# Designing a nanobody against ribosomal protein bL21

The target is large ribosomal subunit protein bL21 from Thiobacillus denitrificans.

Target sequence: MYAVIKTGGKQYRVSAGDKLKIEKLEAEVGSEITFDQVLMVGDGADIKMGAPLLRGATVSATVLNQARGDKIKIFKMRRRKHYRKSQGHRQYFTEVQIGGITA

Starting nanobody, numbered sequentially rather than by an antibody scheme: EVQLVESGGGLVQPGRSLTLSCAASGFTSDYYVMGWYRQAPGKQRELVAAIGYFATLYADSVKGRFTISRDNAKNSIYLQMNSLRPEDTALYYCALSKAGYVTAKKDSYDYWGQGTQVTVSS

Structure prediction before any mutation:
């Protein structure tokens, strides 16, 4: 059984027990949280679709980690054209473990 | 400037019912969570109930007696309190979180009302 949730402006396909990295949330590590912006739930051939949200569907999760992701190189070209400067940027993310899906 | 205005508190006898209201204004958001916390004299502020779009969360001490509900058109939440007990006596605070999830963690709530007093005594 899986669900598609919306959080942080992004969608994630999740199943119970999954560990995944999502857009940063301001929750403490160890917190139990509930997502109620569920777009769909699938269980084999049985699919429940929202319009756009599936009413009454929830996904529970526990926050495992608050961390920075891999560096993303960003090239800045200065208008003075004497040099190119590259900078590394890191993206913040929240790692969660999916508890259960209720549909 | 987010404002939360509670109402509906008062003095009631044990076993009776009371409904609290909280109206929110001064913000725009696609998603927000609202809830009720309470604080009795000499105690820490504790969660009573919280509500997102659909998900609800209740403290164990109020399950089956209290019901949280939400009117999105009025940006308001309500707390129906049935079978009131003296231990429910407290200052009840409305709280609002812009987080994208429902949680009992007080630190997730960014805005707080002034509180409305509920007193349950014979």

All structures here are computed models, and the binding outcomes drawn from them are predictions, not measurements.

## 1. T103R

Binder T103, in CDR3, grazes target E32 and I33. What does T103R do to predicted binding?

It weakens binding, so the starting design remains the parent, the best so far. The model cannot place the variant reliably. Despite the acidic neighbor, arginine may be too long here.

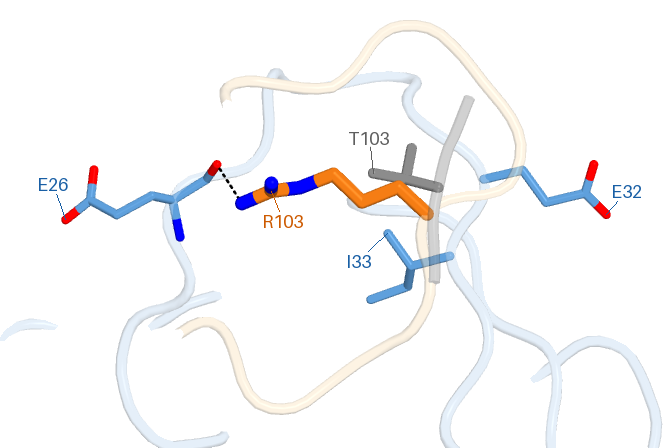
T103R near target E26, E32 and I33, with the old side chain gray, the new one orange and target residues blue. Here and below, any dashes link polar atoms that lie close in one sampled model; only those that persist from model to model count as bonds in the text.

## 2. G52Q/V102Y/T103A

Binder G52, in CDR2, brushes target D36, while V102 shares a backbone hydrogen bond with target T34 and T103 grazes target E32 and I33. Is G52Q/V102Y/T103A predicted to strengthen or weaken binding?

It is predicted to weaken it, and the parent stays. The binding arrangement is uncertain. Added bulk at 52 or 102 could be responsible, but the effects cannot be separated.

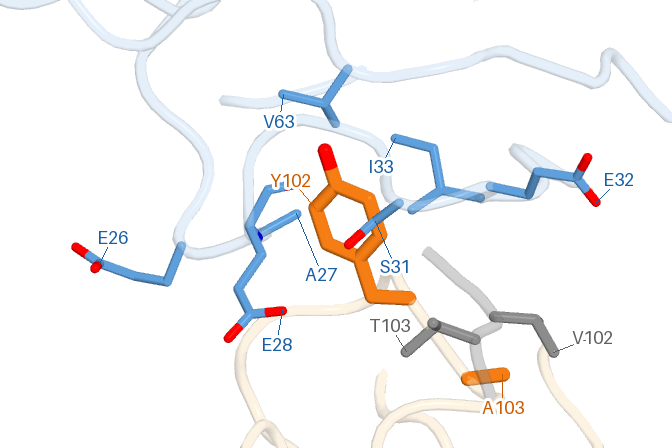
V102Y and T103A laid onto the parent's pose, near target residues including E32 and I33.

## 3. V102S

Binder V102 pairs its backbone with that of target T34. Does V102S leave the target bound more firmly than the parent does?

No, less firmly in the prediction, so valine stays. No reliable complex emerges. Serine has the same backbone groups, which suggests that valine's branched, nonpolar side chain matters, perhaps by favoring an extended backbone.

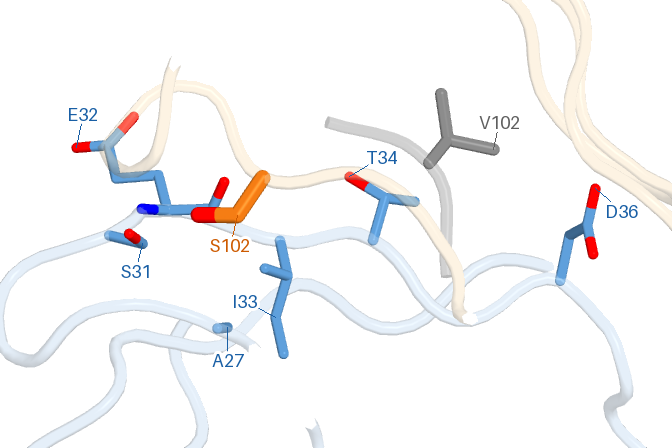
V102S laid onto the parent's pose, near target I33, T34 and D36.

## 4. Y31Q/G100K/T103R

Binder Y31, in CDR1, hydrogen-bonds to target D36 and rests against it and Q37. Binder G100 skims target F35 and Q37, and T103 skims target E32 and I33. What does Y31Q/G100K/T103R do to binding?

Predicted binding weakens, and the changes are dropped. The new contacts are unresolved. T103R is unfavorable alone, so this says little about the other two.

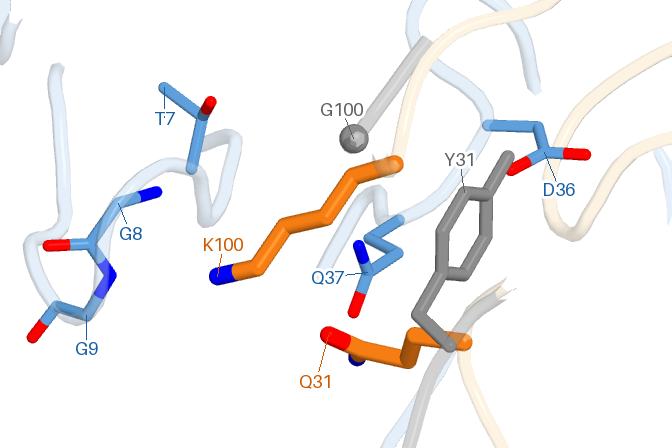
Y31Q and G100K laid onto the parent's pose, near target T7, D36 and Q37.

## 5. G100S

Binder G100 has only glancing contact with target F35 and Q37. Is G100S predicted to strengthen or weaken binding?

It is predicted to strengthen it, and this design becomes the parent. S100 hydrogen-bonds to target T7. A small hydroxyl side chain apparently reaches a polar partner that glycine cannot, without crowding the site.

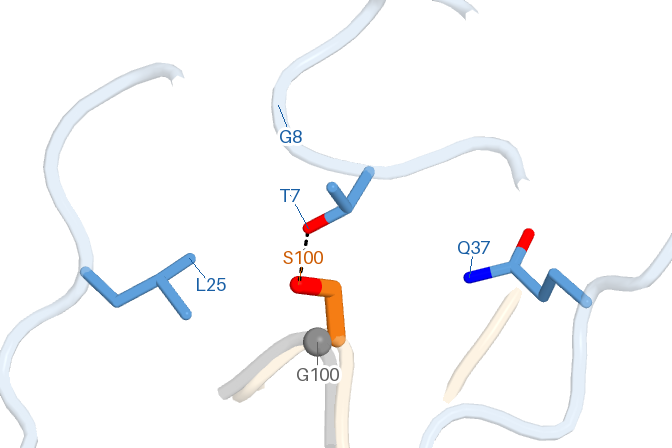
G100S with target T7, G8, L25 and Q37.

## 6. Y53A/S100F/Y101R

Binder Y53 touches target L53 and hydrogen-bonds through its backbone to target D36, while S100 bonds to target T7. Binder Y101 nestles among target L25, A27, I33 and F35, bonding to the A27 backbone. Does Y53A/S100F/Y101R hold the target more firmly than the parent?

No, far less firmly by prediction, and the parent stands. The model finds no dependable placement. Putting a charge into a nonpolar patch and losing the serine's bond are plausible causes, though neither is isolated.

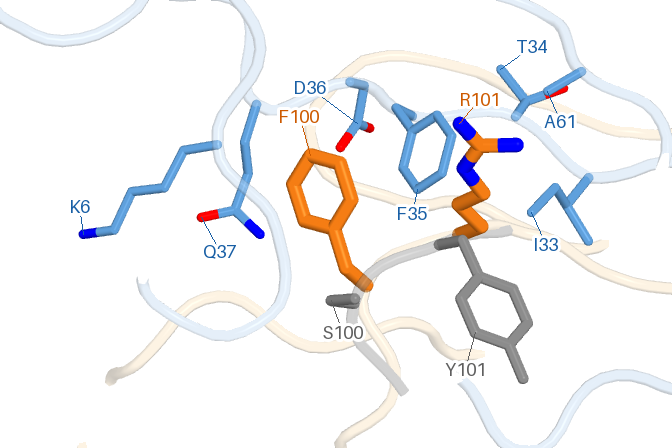
Y101R and S100F laid onto the parent's pose, near target I33, F35 and Q37.

## 7. Y31F/G52L/V102Y

Binder Y31 hydrogen-bonds to target D36 and touches target Q37. Binder G52 lies beside that aspartate, and V102 pairs with the target T34 backbone. What does Y31F/G52L/V102Y do to binding?

It greatly weakens predicted binding and is discarded. The complex is too uncertain to read, but removing a hydroxyl while adding bulk may suit the surroundings of target D36 poorly.

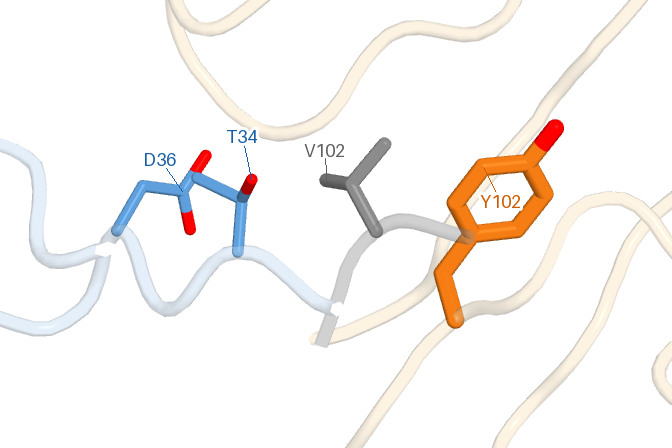
V102Y laid onto the parent's pose, with target T34 and D36.

## 8. F54S

Binder F54, in CDR2, lies against target R55 and G56, and its backbone hydrogen-bonds to target D36. Is F54S expected to strengthen or weaken binding?

It is expected to strengthen it, and the change is kept. S54 retains the bond to target D36 and adds one to the target G56 backbone, while binder Y53 gains contact with target R55. This target loop seems to prefer a small polar partner to a ring.

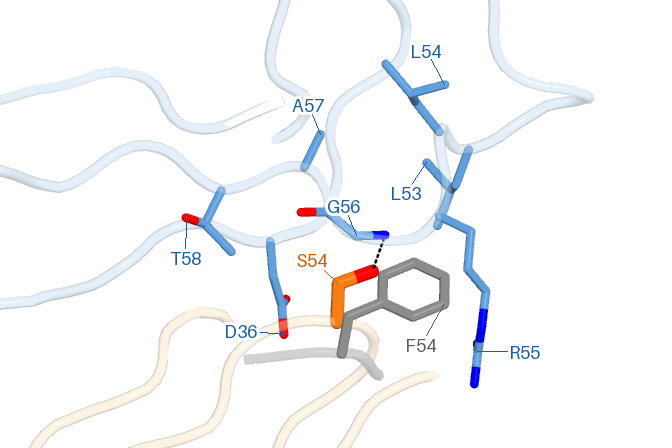
F54S near target D36, R55 and G56.

## 9. V102I

Binder V102 meets target T34 backbone to backbone. Does V102I leave the target more firmly bound?

Yes, more firmly in the model, giving a new parent. I102 keeps the backbone bond and now leans on target D36, although binder S54 no longer fits closely against target G56. Isoleucine probably preserves valine's preference for an extended backbone while reaching a little farther.

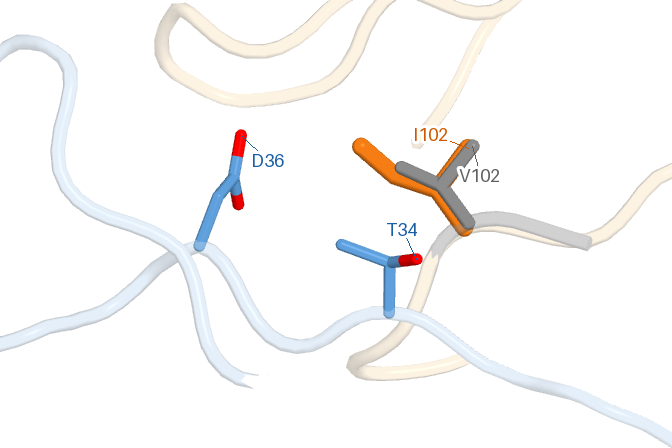
V102I with target T34 and D36.

## 10. V33I

Binder V33, in CDR1, has no consistent contact with the target. What does V33I do to binding?

It weakens predicted binding sharply, so valine stays. I33 has no consistent target contact either, so the contacts do not explain the result. The larger side chain might disturb the nanobody's own loops.

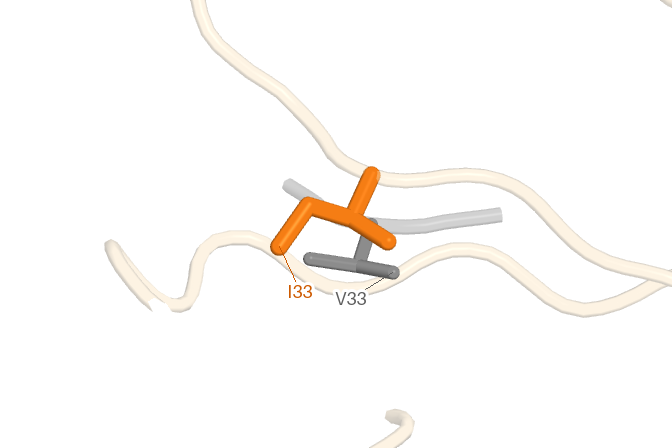
V33I, with no target residue close enough to draw.

## 11. I102Y

Binder I102 pairs with the target T34 backbone and touches target D36. Is I102Y predicted to strengthen or weaken binding?

It is predicted to weaken it greatly, and isoleucine is retained. Y102 keeps the backbone bond and presses against both target residues. However, binder S100 loses its close fit with target T7, and binder Y101 loses its bond to the target A27 backbone. The ring likely displaces its CDR3 neighbors.

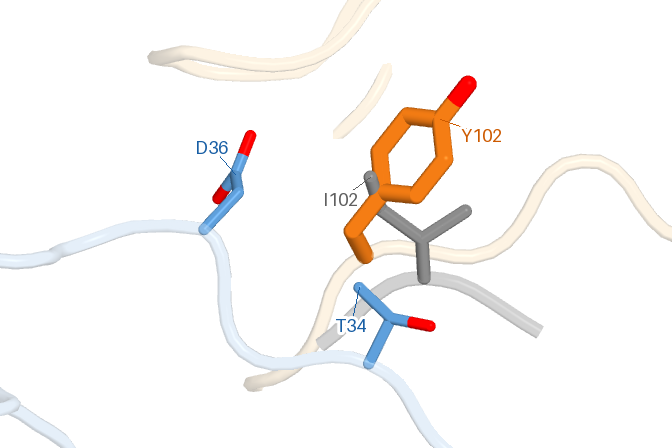
I102Y with target T34 and D36.

## 12. Y53S/A104S/D107A

Binder Y53 rests on target L53 and R55, its backbone bonded to target D36. Binder A104 and D107, in CDR3, lack regular target partners. Does Y53S/A104S/D107A bind more firmly than the parent?

No, it is predicted to bind less firmly and is dropped. S53 adds hydrogen bonding to target D36 but leaves target L53 and R55, and binder S100 sits less snugly against target T7. S104 and A107 find no partners. The lost ring contacts may outweigh the polar gains, though the other changes could contribute.

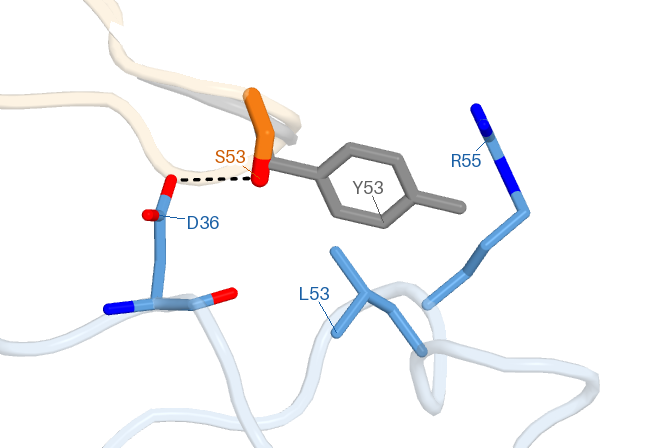
Y53S with target D36, L53 and R55.

## 13. G52A/Y53Q/K105A

Binder G52 grazes target D36, Y53 contacts target D36, L53 and R55, and K105, in CDR3, touches target S31. What does G52A/Y53Q/K105A do to binding?

Predicted binding falls steeply, and the parent stays. With no trustworthy arrangement to inspect, crowding at 52, loss of the ring and loss of the lysine all remain possible causes.

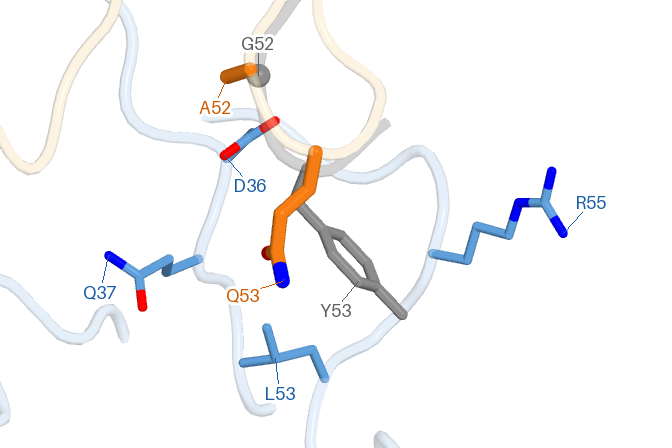
Y53Q and G52A with target D36, Q37, L53 and R55.

## 14. D107R

Binder D107 has no stable target partner in the parent, though it lies near target E28 in the starting design. Is D107R predicted to strengthen or weaken binding?

It is predicted to strengthen it, and the change carries forward. R107 forms a salt bridge with target E28. Reversing the charge probably replaces repulsion from this acidic loop with attraction.

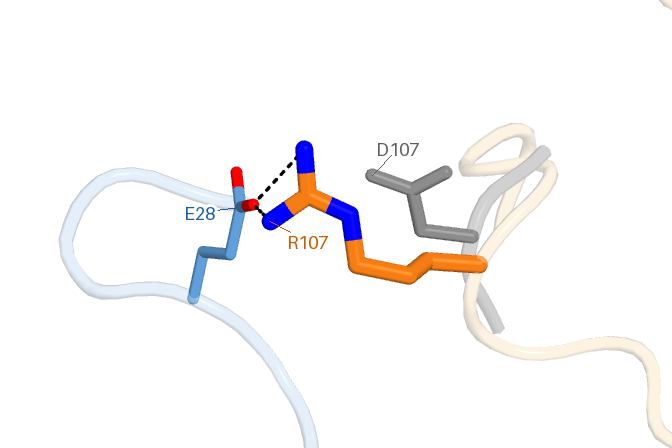
D107R with target E28.

## 15. S54Y

Binder S54 touches target R55 and hydrogen-bonds to target D36 and the target G56 backbone. Does S54Y give a firmer hold on the target?

No, the predicted hold is weaker, so serine stays. Y54 still contacts target D36 and R55 but loses the bond to G56. Packing also lapses between binder Y53 and target R55, and between binder S100 and target T7. Like phenylalanine, tyrosine appears too bulky here.

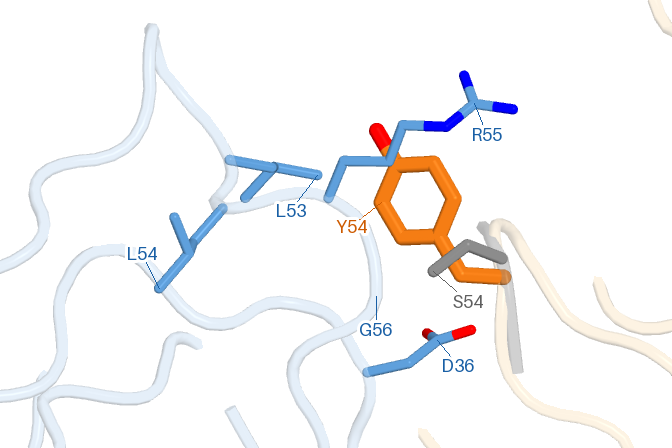
S54Y near target D36, R55 and G56.

## 16. K105S

Binder K105 now only brushes target E28 and S31. What does K105S do to binding?

It weakens computed binding, and lysine is kept. S105 hydrogen-bonds to target E28 and the target E26 backbone. Among other shifts, binder Y31 trades target D36 for L53, and binder S54 moves its packing from target R55 to G56. A positive charge near the acidic loop may be worth more than the new bonds.

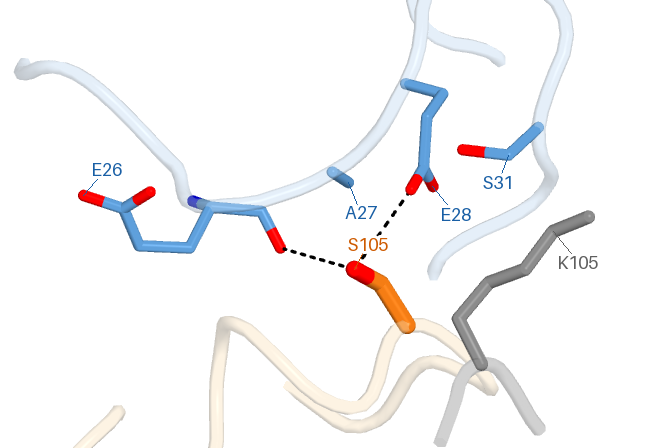
K105S with target E26, A27, E28 and S31.

## 17. Y53R/S54Y/Y101F

Binder Y53 and S54 engage target D36 and the stretch from L53 to G56. Binder Y101 sits among target L25, A27, I33 and F35, bonded to the A27 backbone. Is Y53R/S54Y/Y101F expected to strengthen or weaken binding?

It is expected to weaken it severely, and the parent is unchanged. The variant's position is uncertain. S54Y is unfavorable alone, and losing the ring at 53 or the hydroxyl at 101 may add to the cost.

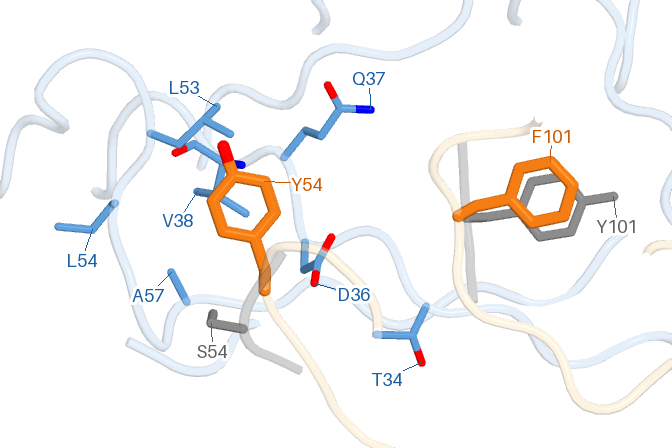
Y101F and S54Y laid onto the parent's pose, near target T34, D36 and L53.

## 18. G52L/Y101W/K105R

Binder G52 skims target D36, Y101 occupies the nonpolar patch around target L25 and F35, and K105 grazes target E28 and S31. Does G52L/Y101W/K105R bind the target more firmly?

No, far less firmly by prediction, so it is set aside. The model gives no reliable contacts. Every change enlarges a side chain, which makes crowding plausible without showing where.

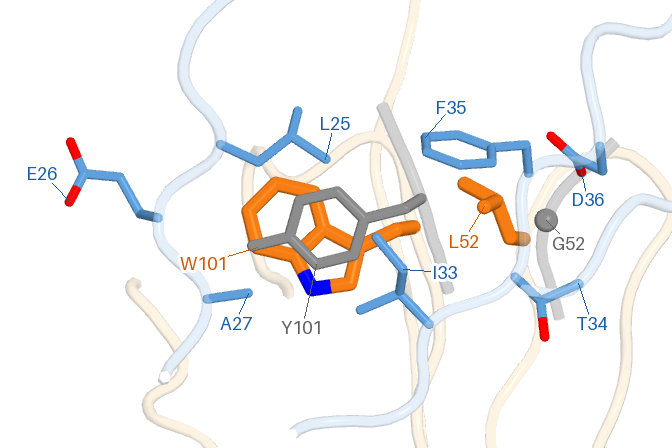
Y101W and G52L near target L25, I33, F35 and D36.

## 19. S29F/L57R/S108A

Binder S29 in CDR1, L57 in CDR2 and S108 in CDR3 all lack lasting target contacts. What does S29F/L57R/S108A do to binding?

It strengthens predicted binding, and all three changes are kept. R57 hydrogen-bonds to the target E32 backbone, A108 touches target E26, and F29 has no regular partner. Binder Y31 leaves target D36 and Q37 for L53, while binder S54 and A55 settle against target G56 and T34, respectively. A wider contact area may help, but no single change can be credited.

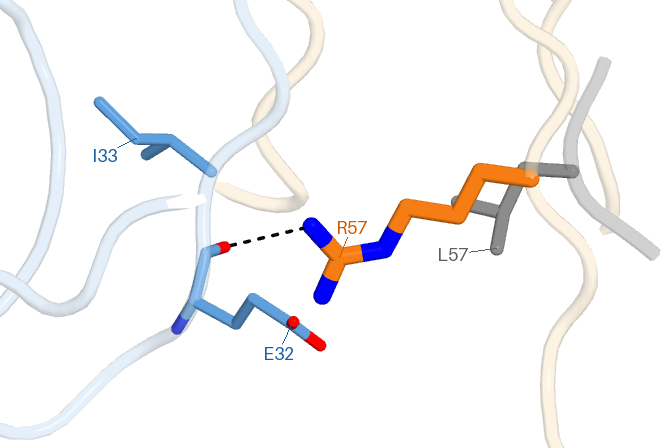
L57R with target E32 and I33.

## The resulting nanobody

The best design carries S29F/F54S/L57R/G100S/V102I/D107R/S108A. It is predicted to bind far better than the start, and its interface is modeled with confidence.

Final sequence: EVQLVESGGGLVQPGRSLTLSCAASGFTFDYYVMGWYRQAPGKQRELVAAIGYSATRYADSVKGRFTISRDNAKNSIYLQMNSLRPEDTALYYCALSKASYITAKKRAYDYWGQGTQVTVSS

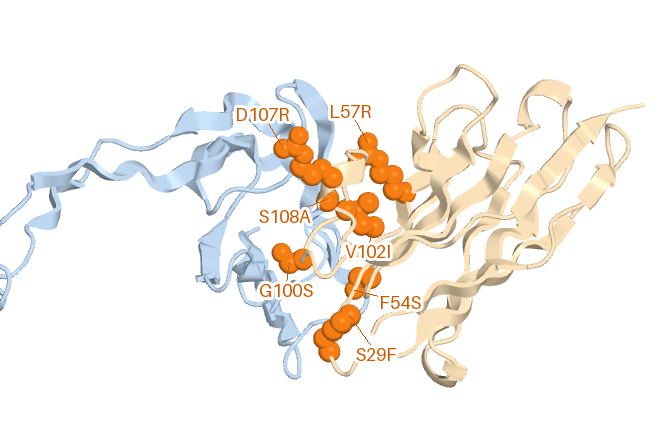
The whole final complex, with the target pale blue, the binder pale orange and side chains that differ from the start as orange spheres.

## What this target wants from a binder

The predictions favor backbone hydrogen bonds at the center of the site: binder positions 53 to 55 and 100 bond to target D36, and 102 pairs with target T34. Serine does best among the residues tried at binder 54 and 100, reaching target G56 and T7, and branched, nonpolar isoleucine does best at 102. Binder Y53 covers target L53 and R55, and binder Y101 covers target L25 and F35. Both seem worth keeping, though neither is changed alone.

Near target E26 and E28, the predictions favor positive charge at binder 105 and 107. In the final model, K105 makes the salt bridges while R107 rests against target E26. Binder R57 and A108 extend the interface, with support only from a combined change.

The predictions argue against aromatic rings at binder 54 and 102, serine at 102 or 105, arginine at 103 and isoleucine at 33. Glycine is the cautious choice at 52, since every design that enlarges it fares worse, though always alongside other changes.